# A nanobody against a Patescibacteria 4a-hydroxytetrahydrobiopterin dehydratase

Target dehydratase: MPAPEKLSAHHCVPCEGGVDPLTREEFSVYLPQVSEWQIKEEKSLEREFVCENFKDAVAFINQIAQVAESEGHHPDLYLHDYKKIRVTLSTHAIKGLSVNDFVLAVKIDALRSAHS

Starting nanobody: QVQLVESGGGLVQAGGSLRLSCAASGFTDDLLIMYWYRQAPGKEREWVAAILLGLGVTRYADSVKGRFTISRDNAKNTVYLQMNSLKPEDTAVYYCNVISLDSEGRPQQYWGQGTQVTVSA

The predicted pose of the binder on its target:
């Protein structure tokens, strides 16, 4: 897609307080790479995944957990309706979006594109 | 009706100049980024230039830096690509591509129909 920087090739870096969150204009360059995600109040990314069944949903949560631990950046995960996972990404230290949120979103998307 | 209309393409001799326009209409949401892409026969579509419509920041592919300039007319939702020192390898169909967010925060991507640029030796 058209953004010149490929997020899947990046890793999350520590995001300390005292820096501003990405503005709408700043994060807009990443949007083509996360087209299935919703931007919520310019402060978070959200995507609903519908899994095959309850076991598949729990397995998906564990896959997300492995990626999140390796990157040091963690989403909110909400398993509901037995097979649906709502994933929410934000950077609490800055109360908004950082590049880390977009990096992790792309890597979470990759967990389903390679095996679906 | 969302529309992107490119214009300004044509035939030009090497070393010449053309100015492309991309007029955006029918959008209810703020436009975030406008891109120019090009596609030569038998090749993949490639990125040429970008402008962040809020900040006015511009970026260019290495192959066109110093020769092409992207700009906008804030009053008309129109973006331009000034192409100078044109080379035969610049021959392609040029497309504009616009990114917006809809009212639910979902990214939306729109493409124009393209305008042909042909650079003769």
């Amino acid at each position: 897609m058209p953004a010149p920087e490929k997020l899947s090739a990046h890793h999350c870096v520590p995001c300390e307080g005292g820096v501003d969150p990405l503005t709408r204009e700043e994060f807009s360059v990443y949007l083509p790479q996360v087209s299935e995600w919703q931007i919520k109040e310019e402060k978070s990314l959200e995507r609903e995944f519908v899994c095959e069944n309850f076991k598949d949903a729990v397995a998906f949560i564990n896959q997300i957990a492995q990626v999140a631990e390796s990157e040091g950046h963690h989403p909110d995960l909400y398993l509901h309706d037995y097979k649906k996972i709502r994933v929410t990404l934000s950077t609490h230290a800055i109360k908004g979006l950082s590049v880390n949120d977009f990096v992790l979103a792309v890597k979470i998307d990759a967990l389903r594109s390679a095996h679906s | 009706q969302v529309q992107l209309v490119e214009s300004g393409g044509g035939l030009v001799q090497a070393g010449g100049s053309l100015r492309l326009s991309c007029a955006a209409s029918g959008f209810t949401d703020d436009l975030l980024i406008m891109y120019w892409y090009r596609q030569a026969p038998g090749k993949e579509r490639e990125w040429v230039a970008a402008i962040l419509l809020g900040l006015g920041v511009t970026r260019y592919a290495d192959s066109v830096k110093g020769r092409f300039t992207i700009s906008r007319d804030n009053a008309k939702n129109t973006v331009y690509l000034q192409m100078n020192s044109l080379k035969p390898e610049d021959t392609a169909v040029y497309y504009c591509n616009v990114i917006s967010l809809d009212s639910e925060g979902r990214p939306q991507q729109y493409w124009g129909q393209g305008t042909q640029v042909t650079v003769s030796a």

The site comprised the target's N-terminal loop, a helical stretch from Arg24 to Pro32, and a loop leading into a strand at Gln38 and Ile39. The nanobody's CDR1 and CDR2 loops met the helical stretch, while CDR3 reached from there to the strand. Numbering is sequential along each chain and follows no antibody scheme.

All structures and outcomes described here came from computation, not measurement. Each design carried substitutions in the parent sequence, the best nanobody up to that point.

## Glutamate 104 to aspartate

Changing glutamate 104 to aspartate in CDR3 left predicted binding about the same, and the parent sequence stood. Both residues made a backbone hydrogen bond to target Gln38, which probably explains why side-chain length mattered little.

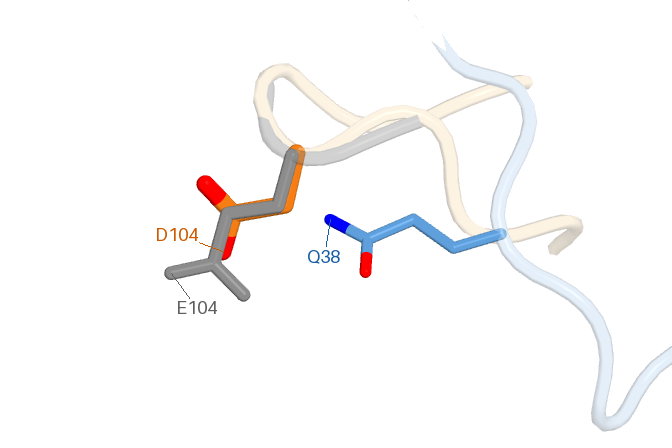
Glutamate 104 to aspartate beside target Gln38, with the old side chain gray, the new one orange and target residues blue. Dashes in these pictures mark polar contacts in a single prediction; the text follows the consensus of the predictions, so the two can differ.

## Isoleucine 99 to valine

The CDR3 substitution of isoleucine 99 to valine was predicted to strengthen binding and was carried forward. Isoleucine had touched target Leu31 and Pro32. Valine kept Leu31, while binder Gln109 gained contact with Pro32, suggesting that the smaller side chain let the loop settle better.

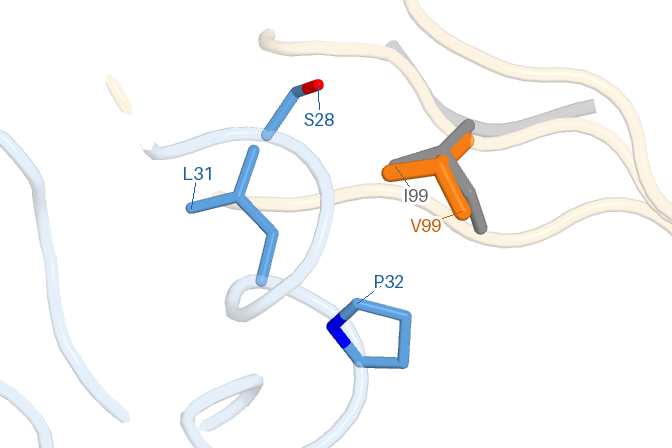
Isoleucine 99 to valine, with target Ser28, Leu31 and Pro32.

## Leucine 32 to phenylalanine, glutamate 104 to aspartate

Combining leucine 32 to phenylalanine with glutamate 104 to aspartate gave a design expected to be a weaker binder, and it was dropped. In CDR1, Leu32 had rested against target Arg24 and Ser28; the variant could not be placed reliably. Aspartate had been neutral earlier, making the bulky ring the likelier cause.

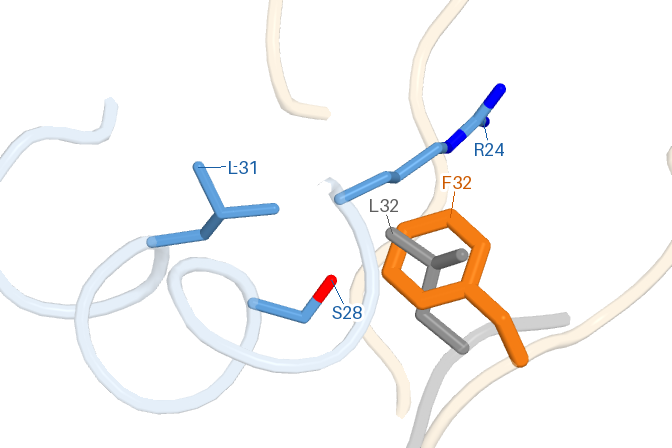
Leucine 32 to phenylalanine, with target Arg24, Ser28 and Leu31.

## Alanine 50 to serine

With alanine 50 to serine in CDR2, the nanobody was predicted to bind much more weakly, so alanine stayed. It had made no consistent target contact, and the variant's position was uncertain. The contacts did not explain this loss.

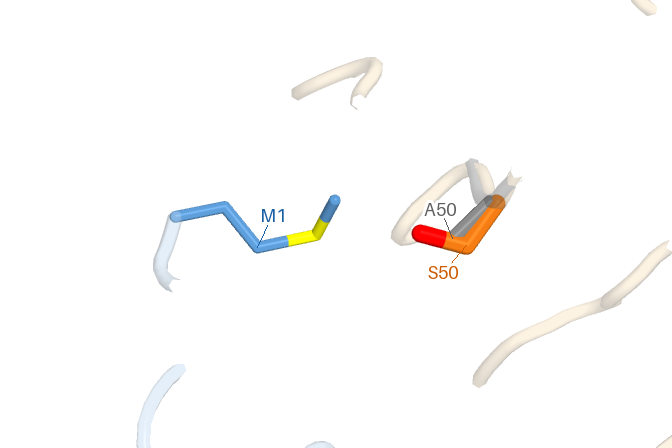
Alanine 50 to serine, overlaid on the earlier design's pose near target Met1.

## Glutamine 109 to arginine

Changing glutamine 109 to arginine was predicted to weaken binding greatly and was not retained. This CDR3 glutamine had lain against target Pro32, whereas arginine yielded no dependable complex. A longer, charged side chain may have fitted poorly beside the nonpolar proline ring.

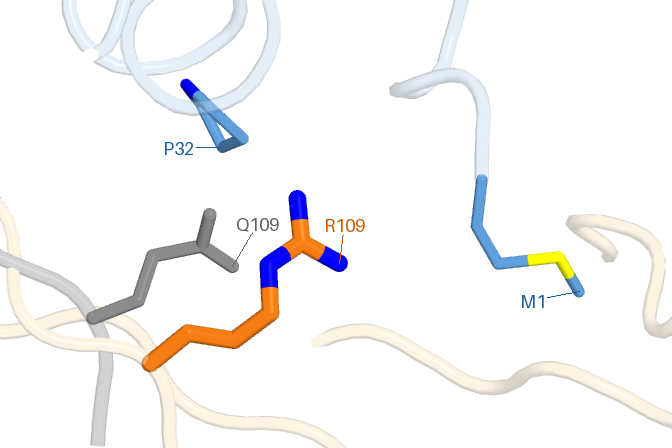
Glutamine 109 to arginine, with target Met1 and Pro32.

## Leucine 55 to valine, glycine 105 to threonine

A design pairing leucine 55 to valine with glycine 105 to threonine was predicted to bind more weakly and was set aside. Leu55 in CDR2 had touched target Glu25, and Gly105 in CDR3 had shared a backbone-to-backbone hydrogen bond with target Ile39. No reliable arrangement emerged, and this design alone could not separate the two effects.

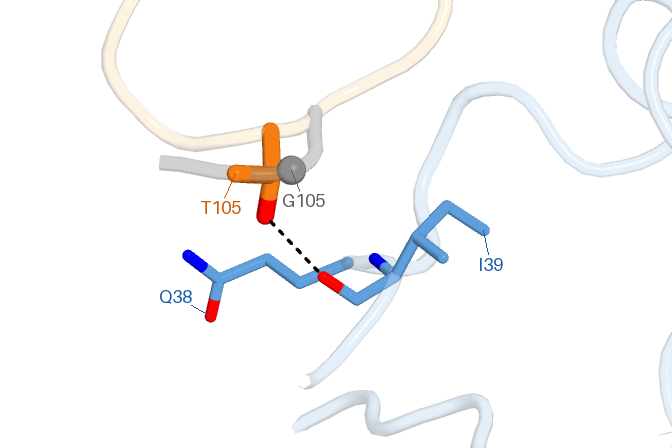
Glycine 105 to threonine in the paired design, with target Gln38 and Ile39.

## Glycine 105 to threonine

Alone, glycine 105 to threonine was expected to give a far weaker binder, and glycine remained. The complex was again uncertain. Glycine adopts backbone angles that are difficult for threonine, and the bond to target Ile39 may have required them. Why the paired design suffered less was unclear.

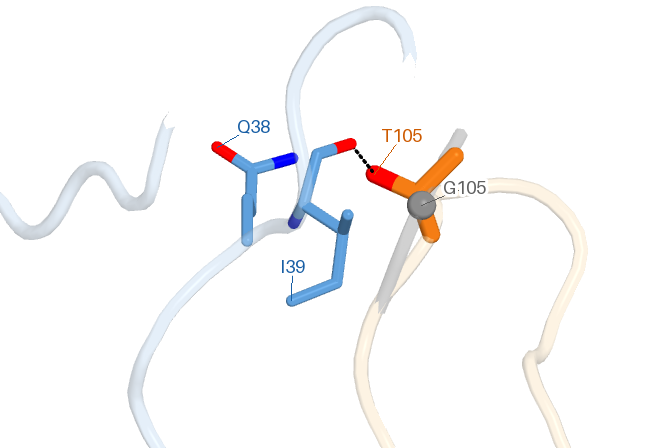
Glycine 105 to threonine alone, with target Gln38 and Ile39.

## Isoleucine 33 to leucine

The design carrying isoleucine 33 to leucine in CDR1 was predicted to bind more tightly and became the parent sequence. Leucine preserved the contact with target Val29 and added Met1. Moving the branch point outward apparently helped an equally large side chain reach both hydrophobic partners.

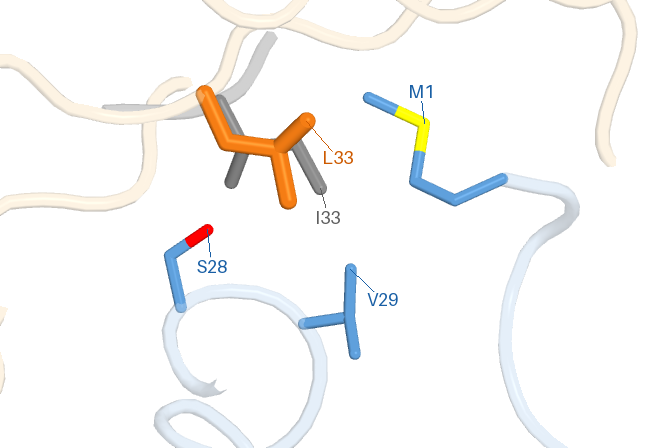
Isoleucine 33 to leucine, with target Met1, Ser28 and Val29.

## Glycine 54 to arginine

Predicted binding was essentially unchanged by glycine 54 to arginine in CDR2, and the parent sequence stood. Where glycine had no regular partner, arginine formed a salt bridge with target Glu25. Binder Tyr35 gained target Pro4, while binder Trp47 lost target Pro2. The cost of desolvating the charges may have offset their attraction.

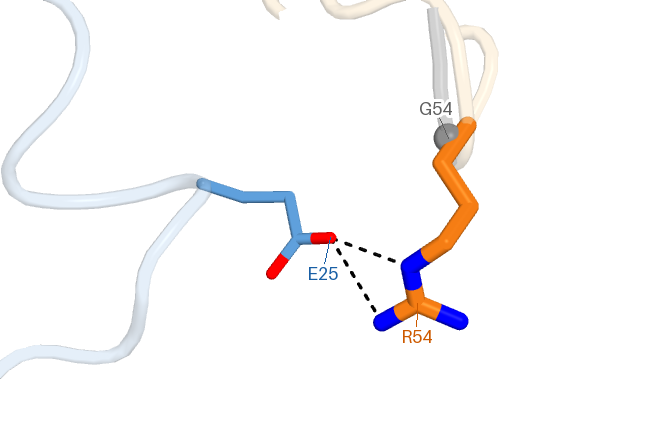
Glycine 54 to arginine, with target Glu25.

## Serine 100 to arginine

Changing serine 100 to arginine in CDR3 was predicted to weaken binding sharply and was discarded. Serine had grazed target Leu31; arginine found no lasting partner. Binder Tyr35 and Trp47 gained contact with target Pro4, but the salt bridge from binder Asp30 to target Arg24 disappeared, suggesting an unfavorable shift across the interface.

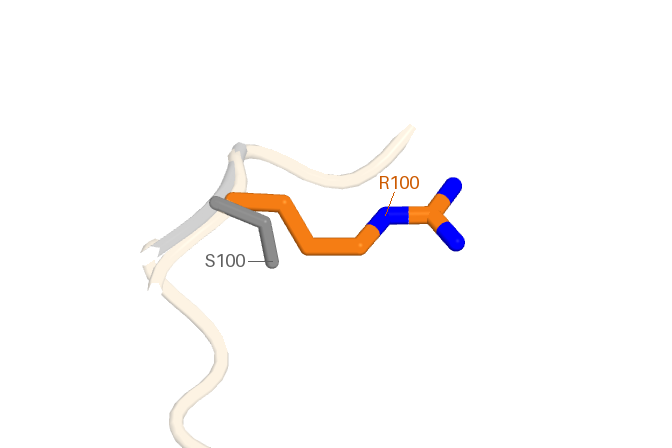
Serine 100 to arginine, with no target residue close enough to draw.

## Valine 99 to methionine

A much weaker binder was expected from valine 99 to methionine, so valine stayed. In the parent sequence's model it touched both target Leu31 and Pro32. Methionine held only Pro32, and binder Gln109 lost its contact with that proline, perhaps crowded out by the longer chain.

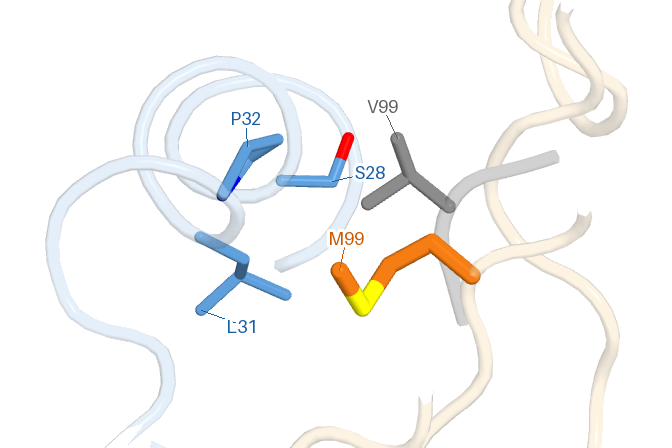
Valine 99 to methionine, with target Ser28, Leu31 and Pro32.

## Leucine 101 to phenylalanine

With leucine 101 to phenylalanine in CDR3, the design was predicted to bind far more weakly and was dropped. Leucine had nestled against target Leu31, but the variant had no trustworthy placement. A rigid aromatic ring may have been too large there.

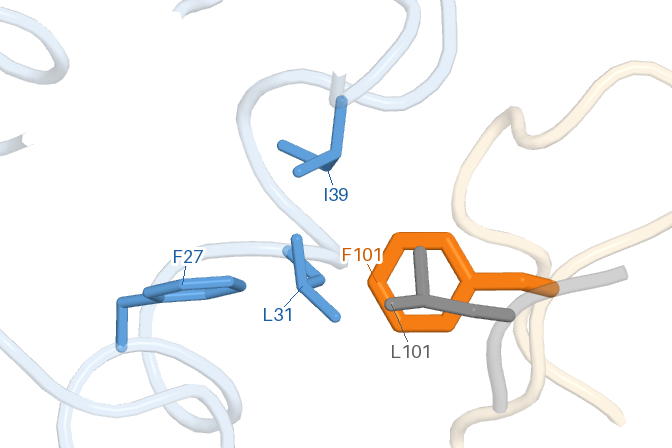
Leucine 101 to phenylalanine, overlaid on the earlier design's pose with target Phe27, Leu31 and Ile39.

## Leucine 33 to isoleucine, glutamate 104 to aspartate

Together, leucine 33 to isoleucine and glutamate 104 to aspartate were predicted to weaken binding, and neither was kept. Isoleucine retained target Val29 but exchanged Met1 for Ser28, while aspartate preserved the backbone bond to target Gln38. Target Met1 passed from binder Arg59 to Tyr37, and binder Trp47 moved from target Pro2 to Pro4. The earlier single substitutions pointed to the reversal at position 33 as the probable cause.

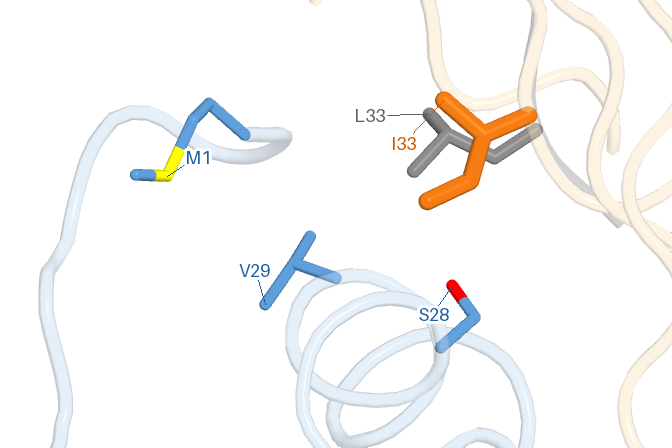
Leucine 33 to isoleucine, with target Met1, Ser28 and Val29.

## Valine 99 to leucine

Valine 99 to leucine was expected to produce a far weaker binder and was not adopted. Leucine kept target Leu31 but lost Pro32. Valine had now outperformed three larger hydrophobic residues, suggesting a tight space suited to a short, branched side chain.

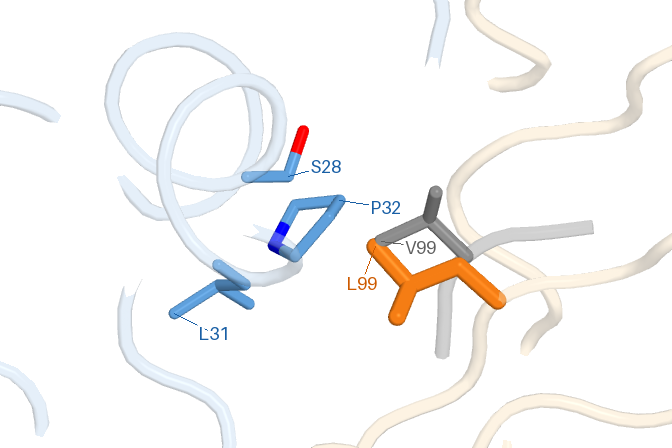
Valine 99 to leucine, with target Ser28, Leu31 and Pro32.

## Glycine 54 to arginine, arginine 59 to lysine

The CDR2 design combining glycine 54 to arginine with arginine 59 to lysine was predicted to bind more tightly, and both were carried forward. Arg54 again formed a salt bridge with target Glu25. Lys59 touched target Met1 and Pro2, where arginine had reached only Met1. Since Arg54 alone had been neutral, lysine appeared to make the difference, though it may have needed Arg54 alongside.

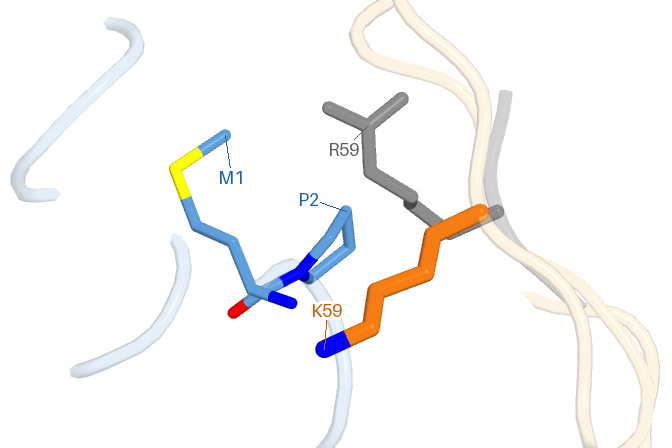
Arginine 59 to lysine, with target Met1 and Pro2.

## Leucine 101 to isoleucine

Changing leucine 101 to isoleucine made little difference to predicted binding, and leucine remained. Isoleucine kept target Leu31 and traded Ile39 for Arg24 and Phe27. Binder Arg54 added packing against target Glu25, while binder Arg106 lost its hydrogen bond to target Gln38. These changes seemingly balanced.

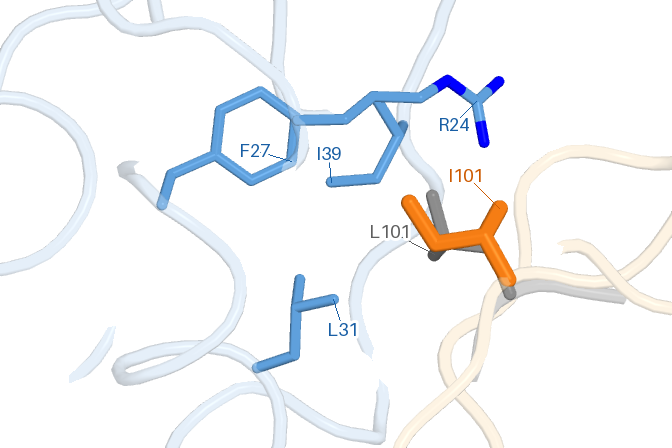
Leucine 101 to isoleucine, with target Arg24, Phe27, Leu31 and Ile39.

## Lysine 59 to alanine

Lysine 59 to alanine was predicted to strengthen binding and entered the parent sequence. Its target contacts moved from Met1 and Pro2 to Pro2 and Ala3. Binder Trp47, Leu52 and Arg54 gained packing against target Pro4, Pro2 and Glu25, respectively. Removing a long, charged side chain probably let the target's nonpolar N-terminal residues lie closer.

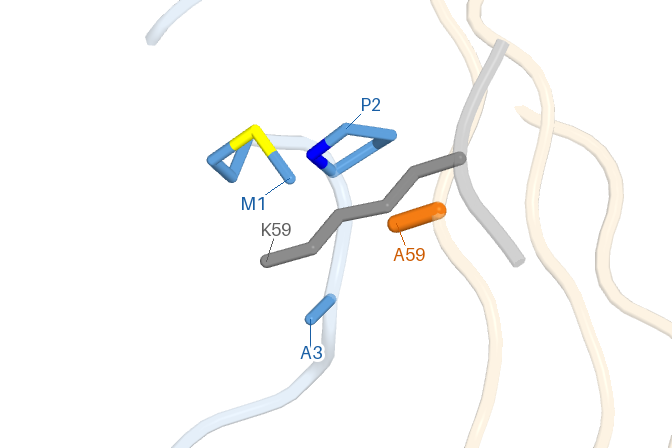
Lysine 59 to alanine, with target Met1, Pro2 and Ala3.

## Valine 57 to tyrosine

The design with valine 57 to tyrosine in CDR2 was expected to bind about as well as the parent sequence, which was retained. Valine had skimmed target Pro2, and tyrosine only brushed Met1 and Pro2, consistent with a tolerant peripheral position. Binder Asp30 lost its packing against target Arg24 without evident net cost.

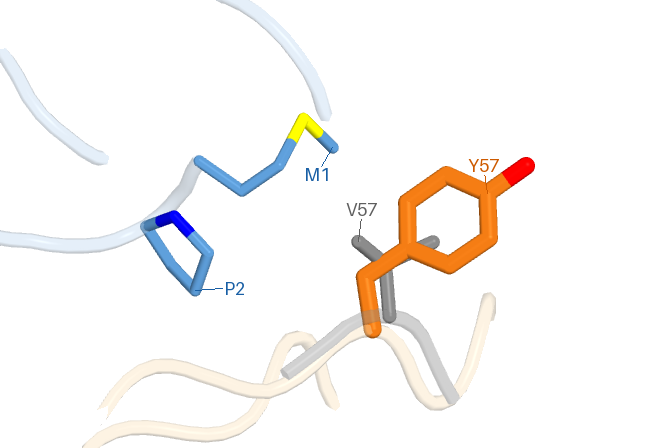
Valine 57 to tyrosine, with target Met1 and Pro2.

## The resulting nanobody

The best design carried isoleucine 33 to leucine, glycine 54 to arginine, arginine 59 to alanine and isoleucine 99 to valine. It was predicted to bind far more tightly than the starting nanobody, with a confidently modelled interface.

Final sequence: QVQLVESGGGLVQAGGSLRLSCAASGFTDDLLLMYWYRQAPGKEREWVAAILLRLGVTAYADSVKGRFTISRDNAKNTVYLQMNSLKPEDTAVYYCNVVSLDSEGRPQQYWGQGTQVTVSA

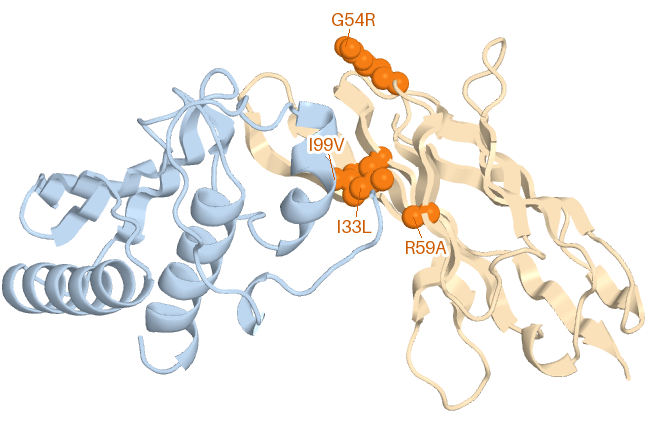
The whole final complex, with the target pale blue, the binder pale orange and side chains that differ from the start as orange spheres.

## What this target wants from a binder

The predictions favored closely fitted aliphatic side chains along the target's helical stretch: binder Leu32 against Arg24 and Ser28, Leu33 against Ser28 and Val29, Val99 against Leu31 and Pro32, and leucine or isoleucine at 101 against Leu31. Salt bridges joined binder Asp30 to target Arg24 and binder Arg54 to target Glu25, although adding the latter alone brought no predicted gain.

At the target's strand, the models favored backbone hydrogen bonds, with glycine at binder position 105 and either acidic residue at 104. Target Pro2 to Pro4 was best accommodated by a small alanine at binder position 59, alongside Tyr35, Trp47, Ala50 and Leu52.

The predictions argued against larger side chains at binder position 99, phenylalanine at 101 and probably 32, arginine at 100 or 109, threonine at 105 and serine at 50. Overall, they favored fit over added bulk.